# A nanobody against a Nudix hydrolase domain

The starting design was a nanobody modelled against a Nudix hydrolase domain-containing protein from the Terrabacteria group.

Target sequence: MTTNKDYIRYIREKVGQDLIFLNFAGGIVYNERNEILLQKRGDRNEWGLPGGAMELGESLEETAKREILEETGLNVEVEHLIGVYSKYSGEFPNGDKAQTITHCFQCKPIDGELTVDGIETLDLKYFPIDQIPKLFTKQHEDALEDWLSKRKGVFR

Starting nanobody: QVQLVESGGGLAKPGGSLRLSCVATGTFVSDYVAGWYRQAPGKDRELVAEIDTKGDAKYADSVKGRFTISRDDAKNAVYLQMSDLKSEDTAVYYCNISDRPTGDLGWGGNSYWGQGTRVTVSS

Computed backbone of the complex, before any changes:
Amino acid sequence: MTTNKDYIRYIREKVGQDLIFLNFAGGIVYNERNEILLQKRGDRNEWGLPGGAMELGESLEETAKREILEETGLNVEVEHLIGVYSKYSGEFPNGDKAQTITHCFQCKPIDGELTVDGIETLDLKYFPIDQIPKLFTKQHEDALEDWLSKRKGVFR
Amino acid sequence: QVQLVESGGGLAKPGGSLRLSCVATGTFVSDYVAGWYRQAPGKDRELVAEIDTKGDAKYADSVKGRFTISRDDAKNAVYLQMSDLKSEDTAVYYCNISDRPTGDLGWGGNSYWGQGTRVTVSS
């Protein structure tokens, strides 16, 4: 739900397809067995971290909590920043171009139940550290590596 | 929240026609590559037709010449016109939209599915 309007749509109406910065937030959600929650997006074996786009009026912590709740069904506590990954870019199918500023947090579930909606999320699963599949983007791989290495507050 | 709602499925006779519709809410179809997939019982979901943001379509060999995908970005909808239906077209049909980027945009880019609409072609 975007009570402040969809920011990405709003800004694209102003700037067209020019390269712009977009801010994202999400995280590594871990359980008591030190397994991490991954989300399967799309129709193939593509796993990644839960998270999404920042909206106007939110803090990064609020964005991470909202997106994790929407995508997984879990309310989480945000414990600390793993890292900010800011030099990745790409192009959407419609020709829009972006450089992302991605904020990845370490998060602990506090309540809720895993919910697969069959629309955006096709599967949700906790993975033991030694069974983590390849993630669909290098930004998520970078965050995972930093978390596995116990790094905090990384800025790249 | 993004939702895709398919409609237009049902029972058809061989040689008949059906038109499937997929209407999106919570996002704009114009930003996505759109497609129709189908899944028969016990089979994997397979691509039927796909239409990119410029309106260029491609089709599975099994449906070429019989099915036409189209998009109406003003109505936020994707359509599949199905003609000359055959018993092997019996399946649940799913609408998909995807804005998966080239390059690495992290959480930028997503894929959304509808709940499906059933098509039965009785021989």

Residues are numbered sequentially along each chain, not by an antibody scheme. All structures and effects on binding described here came from prediction, not from experiment.

Most contacts came from CDR3, which ran along the target's S89–F92 strand and set the binder's W107 among target residues F24–G26, L49–G52 and H140. CDR1 and CDR2 met the target's P93–N94 loop, while the binder's Y112 and W113 rested against target I119. Each mutant was made from the running best and compared with it.

## The stem of CDR3 and its approach to the strand

The first mutant was D104W/S111N. The binder's D104 had paired its backbone with target S89, contacted Y88 and T137, and hydrogen-bonded to the backbone of K138 and Q139; binder S111 only grazed target G42, I119 and E120. The calculation strongly disfavored the pair, and no reliable pose emerged. An indole may fit poorly where a small carboxylate accepted hydrogen bonds, though the swaps were not separated.

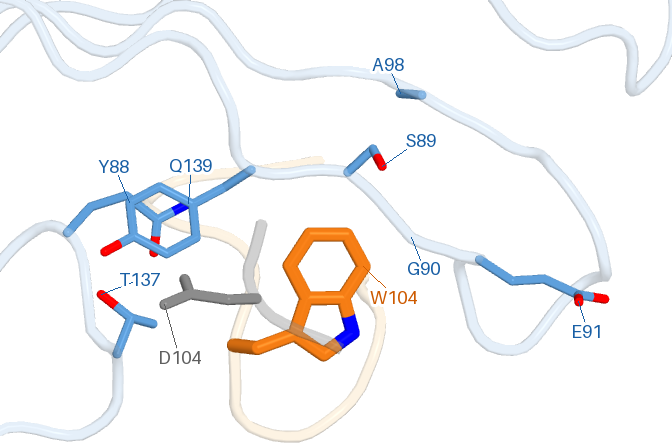
D104W, with the old side chain in gray, the new one in orange, and target residues including Y88, S89, T137 and Q139 in blue. Dashes in these pictures mark polar contacts in a single prediction; some don't hold up in repeat predictions, and the text doesn't count them.

D104R changed the same aspartate alone, beside target K138 and Q139. This mutant was expected to be a much weaker binder and could not be placed with confidence. Arginine is long, positive and a hydrogen-bond donor, so it probably could not replace an acceptor facing backbone amides.

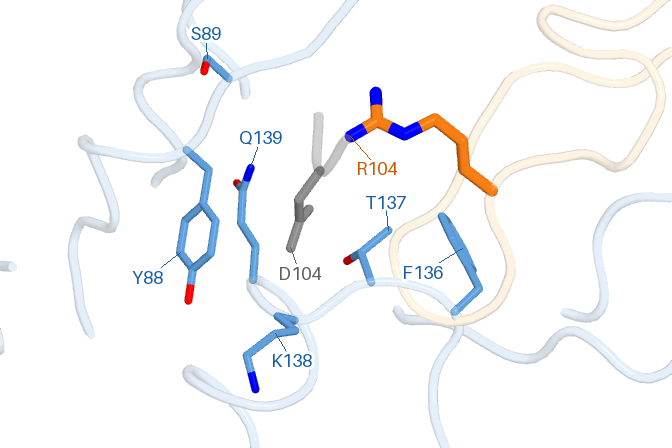
D104R laid onto the earlier design's pose, near target Y88, S89 and T137–Q139.

R100F replaced a binder arginine that formed a salt bridge with target E46. The modelled interface deteriorated sharply, leaving no dependable pose. Phenylalanine offers no charge and presumably suited this polar patch badly.

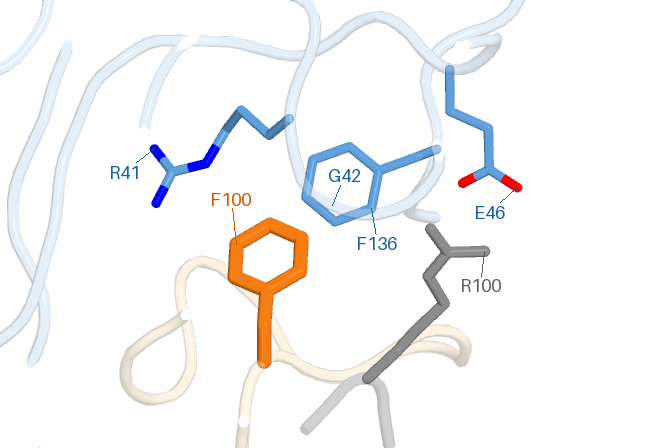
R100F beside target R41, G42, E46 and F136.

## CDR1 and CDR2

In F28D/T53P, the binder's F28 had lain against target R9, and its T53 had touched target P93 and N94, hydrogen-bonding to the P93 backbone. The score was essentially unchanged. D28 formed a salt bridge with R9, while P53 kept the packing without the hydrogen bond. These peripheral sites seemed to accept more than one chemistry.

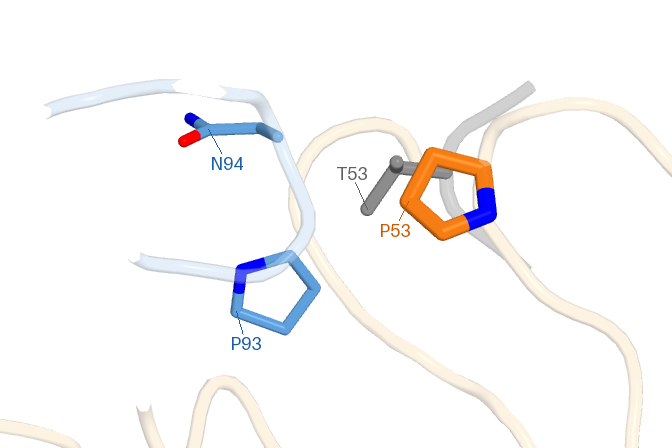
T53P beside target P93 and N94.

## Along CDR3

G108F put a ring on a binder glycine that had only brushed target F24 and F92. The calculation showed no real preference. F108 packed against target I8, L22, F24, F92 and T100, and binder W107 reached target C104. However, W107 left target A25 and binder L105 left A98, so the added packing may have been offset by shifts in its neighbors.

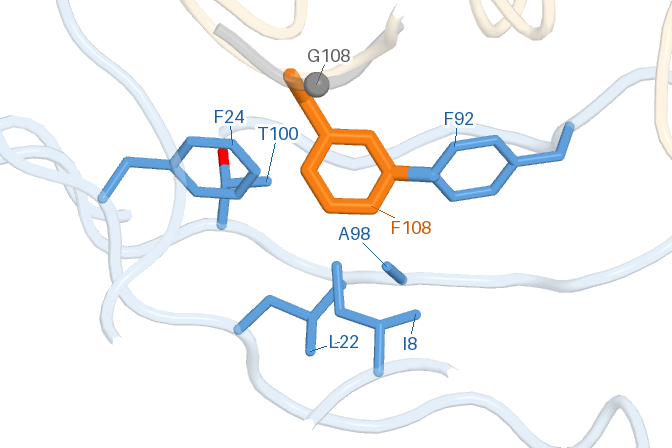
G108F among target I8, L22, F24, F92 and T100.

T102G/N110I altered the binder's T102, which hydrogen-bonded to the target E91 backbone through both main chain and side chain, and its N110, which had no lasting contact. The mutant was inferior by the score, with an uncertain pose. Glycine may have loosened the strand pairing, but the isoleucine could also have contributed.

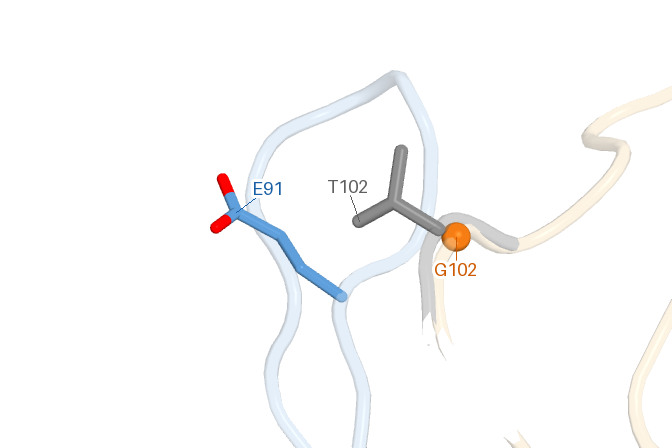
T102G beside target E91.

S98H enlarged a binder serine that scarcely reached target P93. The modelled interface improved greatly, and this mutant became the running best. H98 itself still made little contact, but binder D31 gained a salt bridge with target R9. The histidine may have adjusted how the loops sat; the contacts alone did not explain so large a gain.

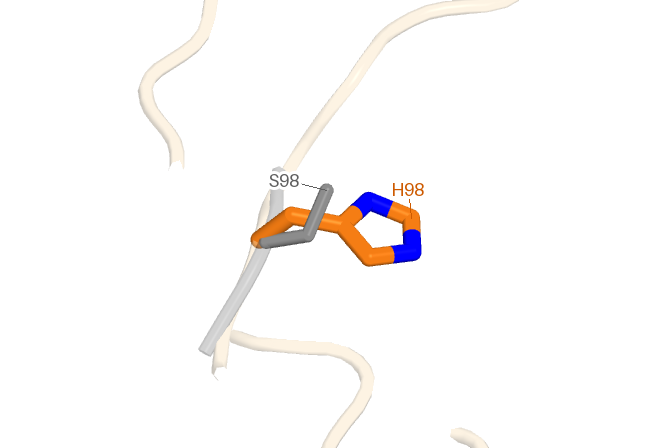
S98H, with no target residue close enough to be drawn.

On that background, N110K added a charge at a binder position with no consistent partner. Predicted binding stayed about the same. The lysine found no steady partner either, which probably explained the indifference.

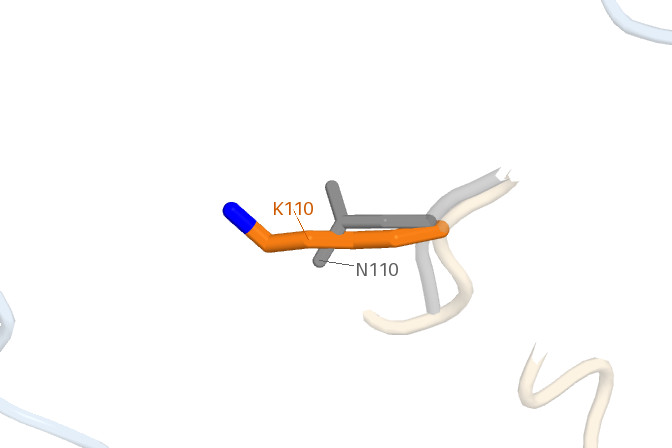
N110K, with no target residue near enough to appear.

D99I replaced a binder aspartate lying against target F92 and P93. It was heavily disfavored by the calculation. I99 kept those contacts, and binder N110 gained hydrogen bonds to target R41 and E120. But binder D31 lost its bond to target N94, P101 left target F92, and the binder's T102 side chain released the target E91 backbone. A branched, nonpolar residue apparently disturbed the surrounding loop despite its hydrophobic partners.

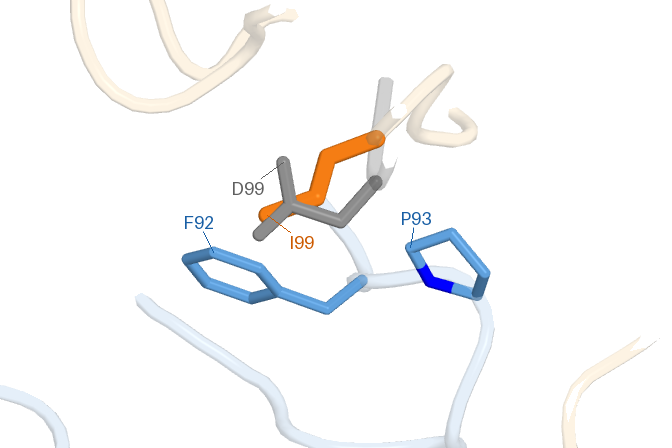
D99I against target F92 and P93.

## CDR3 together with the other loops

F28V/G106R changed the binder's F28, on target R9, and G106, which lightly touched target F136, T137, Q139 and H140. The result was far inferior by the score, and no credible pose was found. Arginine may have been too large for the glycine's place, although the valine's share was unknown.

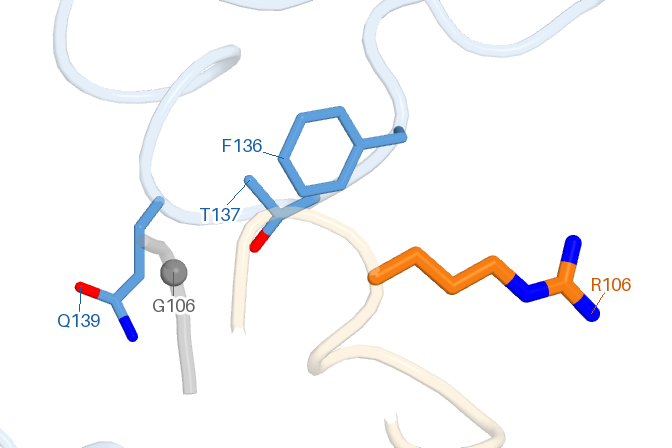
G106R laid onto the earlier design's pose, near target F136, T137 and Q139.

T53P/N110K revisited the binder threonine bonded to the target P93 backbone and the unengaged binder asparagine. The modelled interface neither improved nor deteriorated appreciably. P53 again packed on target P93 and N94, and K110 only skimmed target E67 and E71. The threonine's hydrogen bond thus appeared dispensable.

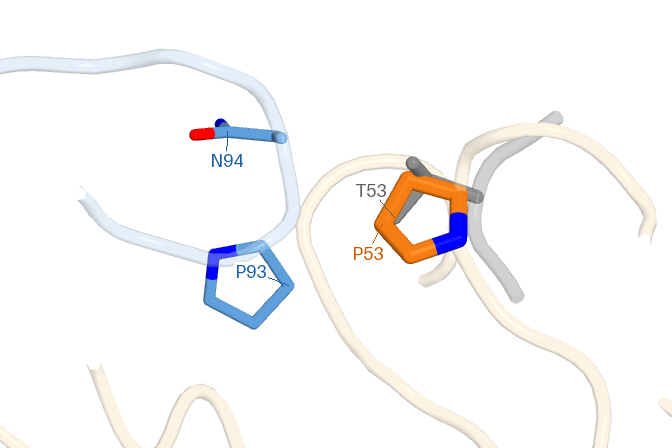
T53P next to target P93 and N94.

In D31N/T102H, the binder's D31 had engaged target R9 and N94, and its T102 had bonded to the target E91 backbone. A weaker binder was expected from this pair. N31 kept the N94 hydrogen bond but lost the salt bridge; H102 kept the main-chain pairing but lost the side-chain bond. Either loss could have mattered, and added packing of binder W113 on target I119 did not compensate.

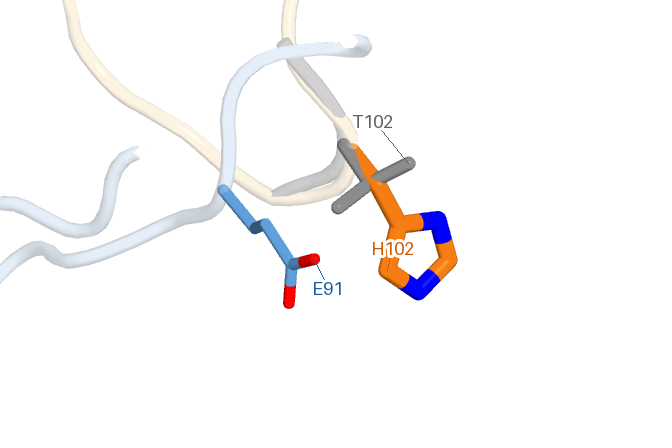
T102H beside target E91.

## Both sides of the CDR3 loop

D104T removed the binder carboxylate, which by then hydrogen-bonded to target T137, K138 and Q139 while its main chain paired with S89. The modelled interface deteriorated severely. T104 retained only Y88 packing and a bond to the S89 backbone. Binder residues 99 and 105 also lost packing, though R45 and W113 gained contacts. Since even a small polar replacement fared badly, the carboxylate itself was probably needed.

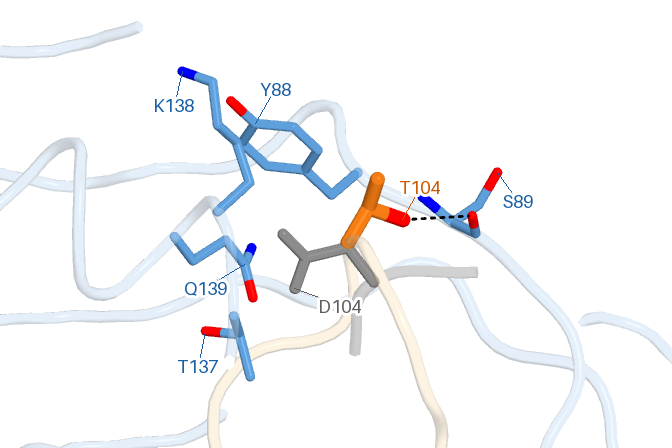
D104T among target Y88, S89 and T137–Q139.

D99N/N110K changed the binder aspartate on target F92 and P93, together with the asparagine that lacked a partner. The calculation favored this mutant, and both swaps entered the running best. N99 preserved the packing, while K110 now formed a salt bridge with target E120, despite the like charge of nearby R41. Unlike isoleucine, asparagine keeps aspartate's shape and polarity. N110K alone had been neutral, so the gain probably arose from D99N or from the combination.

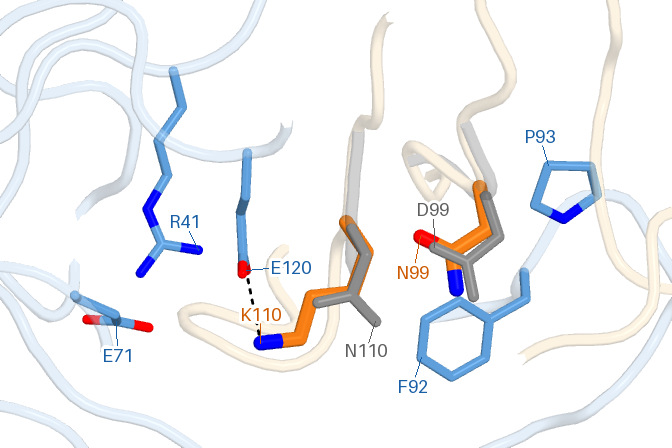
D99N/N110K with target R41, E71, F92, P93 and E120.

P101K replaced the binder proline resting on target F92. The mutant was expected to be a far weaker binder. K101 touched target F92 and P93, but binder L105 lost its packing on target S89, A98 and T100. Proline's rigidity had likely held the loop in a shape that seated the leucine.

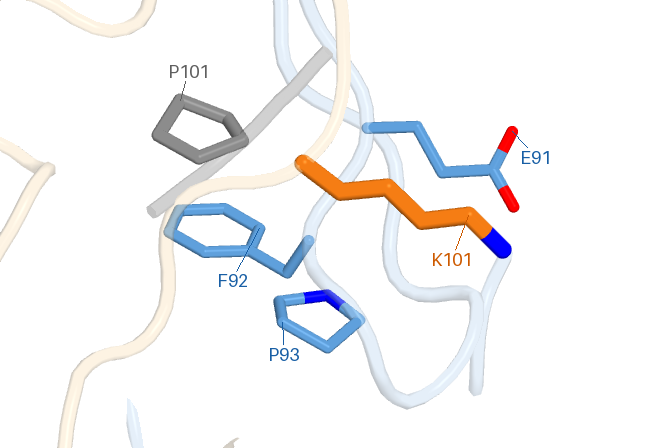
P101K beside target E91, F92 and P93.

## The CDR3 tip

G109A added a methyl group to a binder glycine in faint contact with target R41 and F92. It proved superior by the score and was carried forward. The A109 backbone hydrogen-bonded to target R41 and binder W107 gained target C104, although binder D104 lost its bond to the target Q139 backbone. Alanine may have steadied the turn without crowding it.

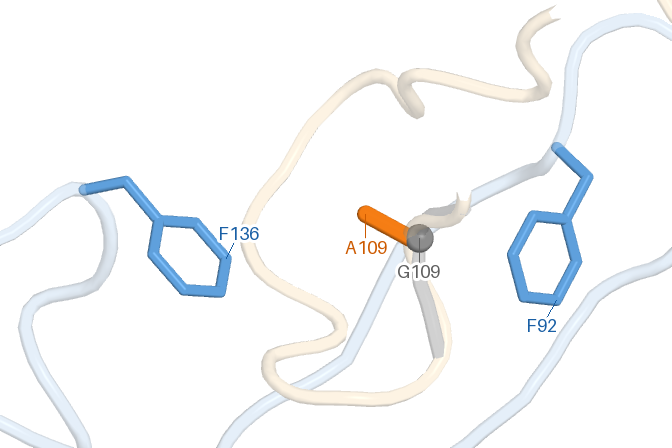
G109A near target F92 and F136.

G108L returned to the binder glycine at the edge of target F24 and F92. This swap was strongly disfavored. L108 packed on target L22, F24, F92 and T100. Binder D104 gained packing on target K138 but lost its S89 pairing and T137 bond, and binder H98 left target D43, which it had come to touch. As with phenylalanine, filling this space seemed to displace neighbors. The greater cost here could have reflected leucine's shape or the changed background.

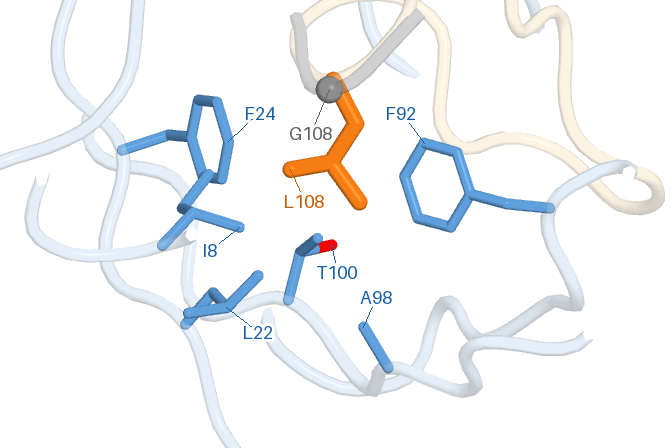
G108L among target I8, L22, F24, F92 and T100.

W107R replaced the binder tryptophan enclosed by target F24–G26, L49–G52, T102, C104 and H140. Predicted binding weakened greatly. R107 kept the hydrogen bonds to H140 and the L49 backbone, but packed only on target F24, T102 and H140. Binder residues 98, 100 and 104 lost contacts too. The pocket probably required the broad indole surface, which hydrogen bonds alone could not replace.

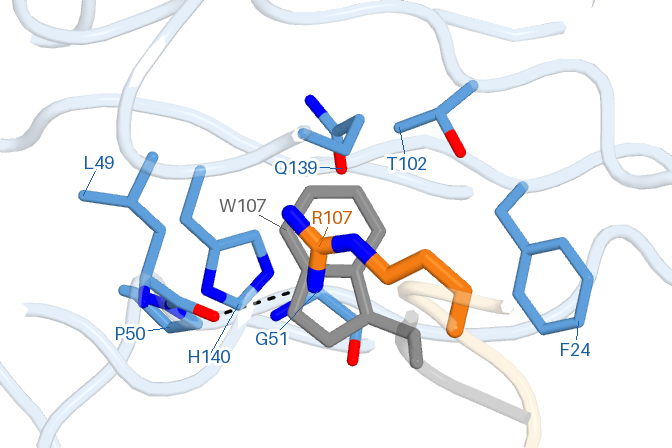
W107R among target F24, L49–G51, T102 and H140.

## What the target wants from a binder

The best design overall carried S98H/D99N/G109A/N110K. It had a confidently modelled interface and was expected to be a far stronger binder than the start.

Final nanobody: QVQLVESGGGLAKPGGSLRLSCVATGTFVSDYVAGWYRQAPGKDRELVAEIDTKGDAKYADSVKGRFTISRDDAKNAVYLQMSDLKSEDTAVYYCNIHNRPTGDLGWGAKSYWGQGTRVTVSS

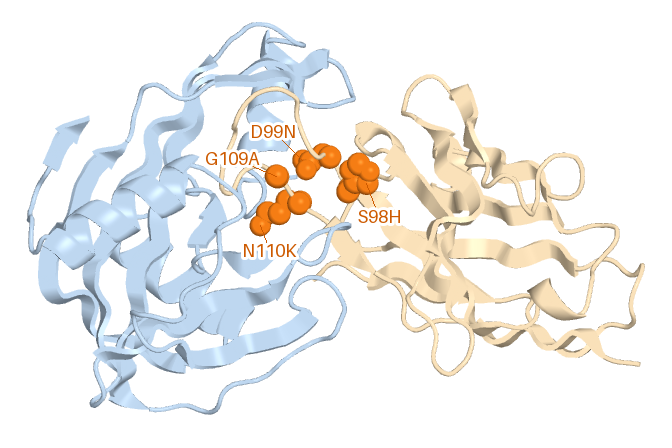
The final complex, with the target in pale blue, the binder in pale orange and side chains that differ from the start as orange spheres.

The predictions favored a CDR3 anchored by tryptophan at 107 in the pocket between target F24 and H140, and by aspartate at 104 against target T137–Q139. Proline at binder position 101 appeared to keep L105 seated along the target strand. Threonine at binder position 102 and aspartate at 31 were worth retaining, though changed only in pairs. Arginine was preferred to phenylalanine at 100, where it finally paired with target D43.

Around these anchors, the calculation favored histidine at binder position 98, alanine at 109, and asparagine at 99 together with lysine at 110 near target E120. Position 53 tolerated proline. The predictions argued against replacing either anchor, putting isoleucine at 99, or enlarging the glycine at 108, where extra hydrophobic contact brought no gain and could cost the hydrogen bonds holding the loop to the target.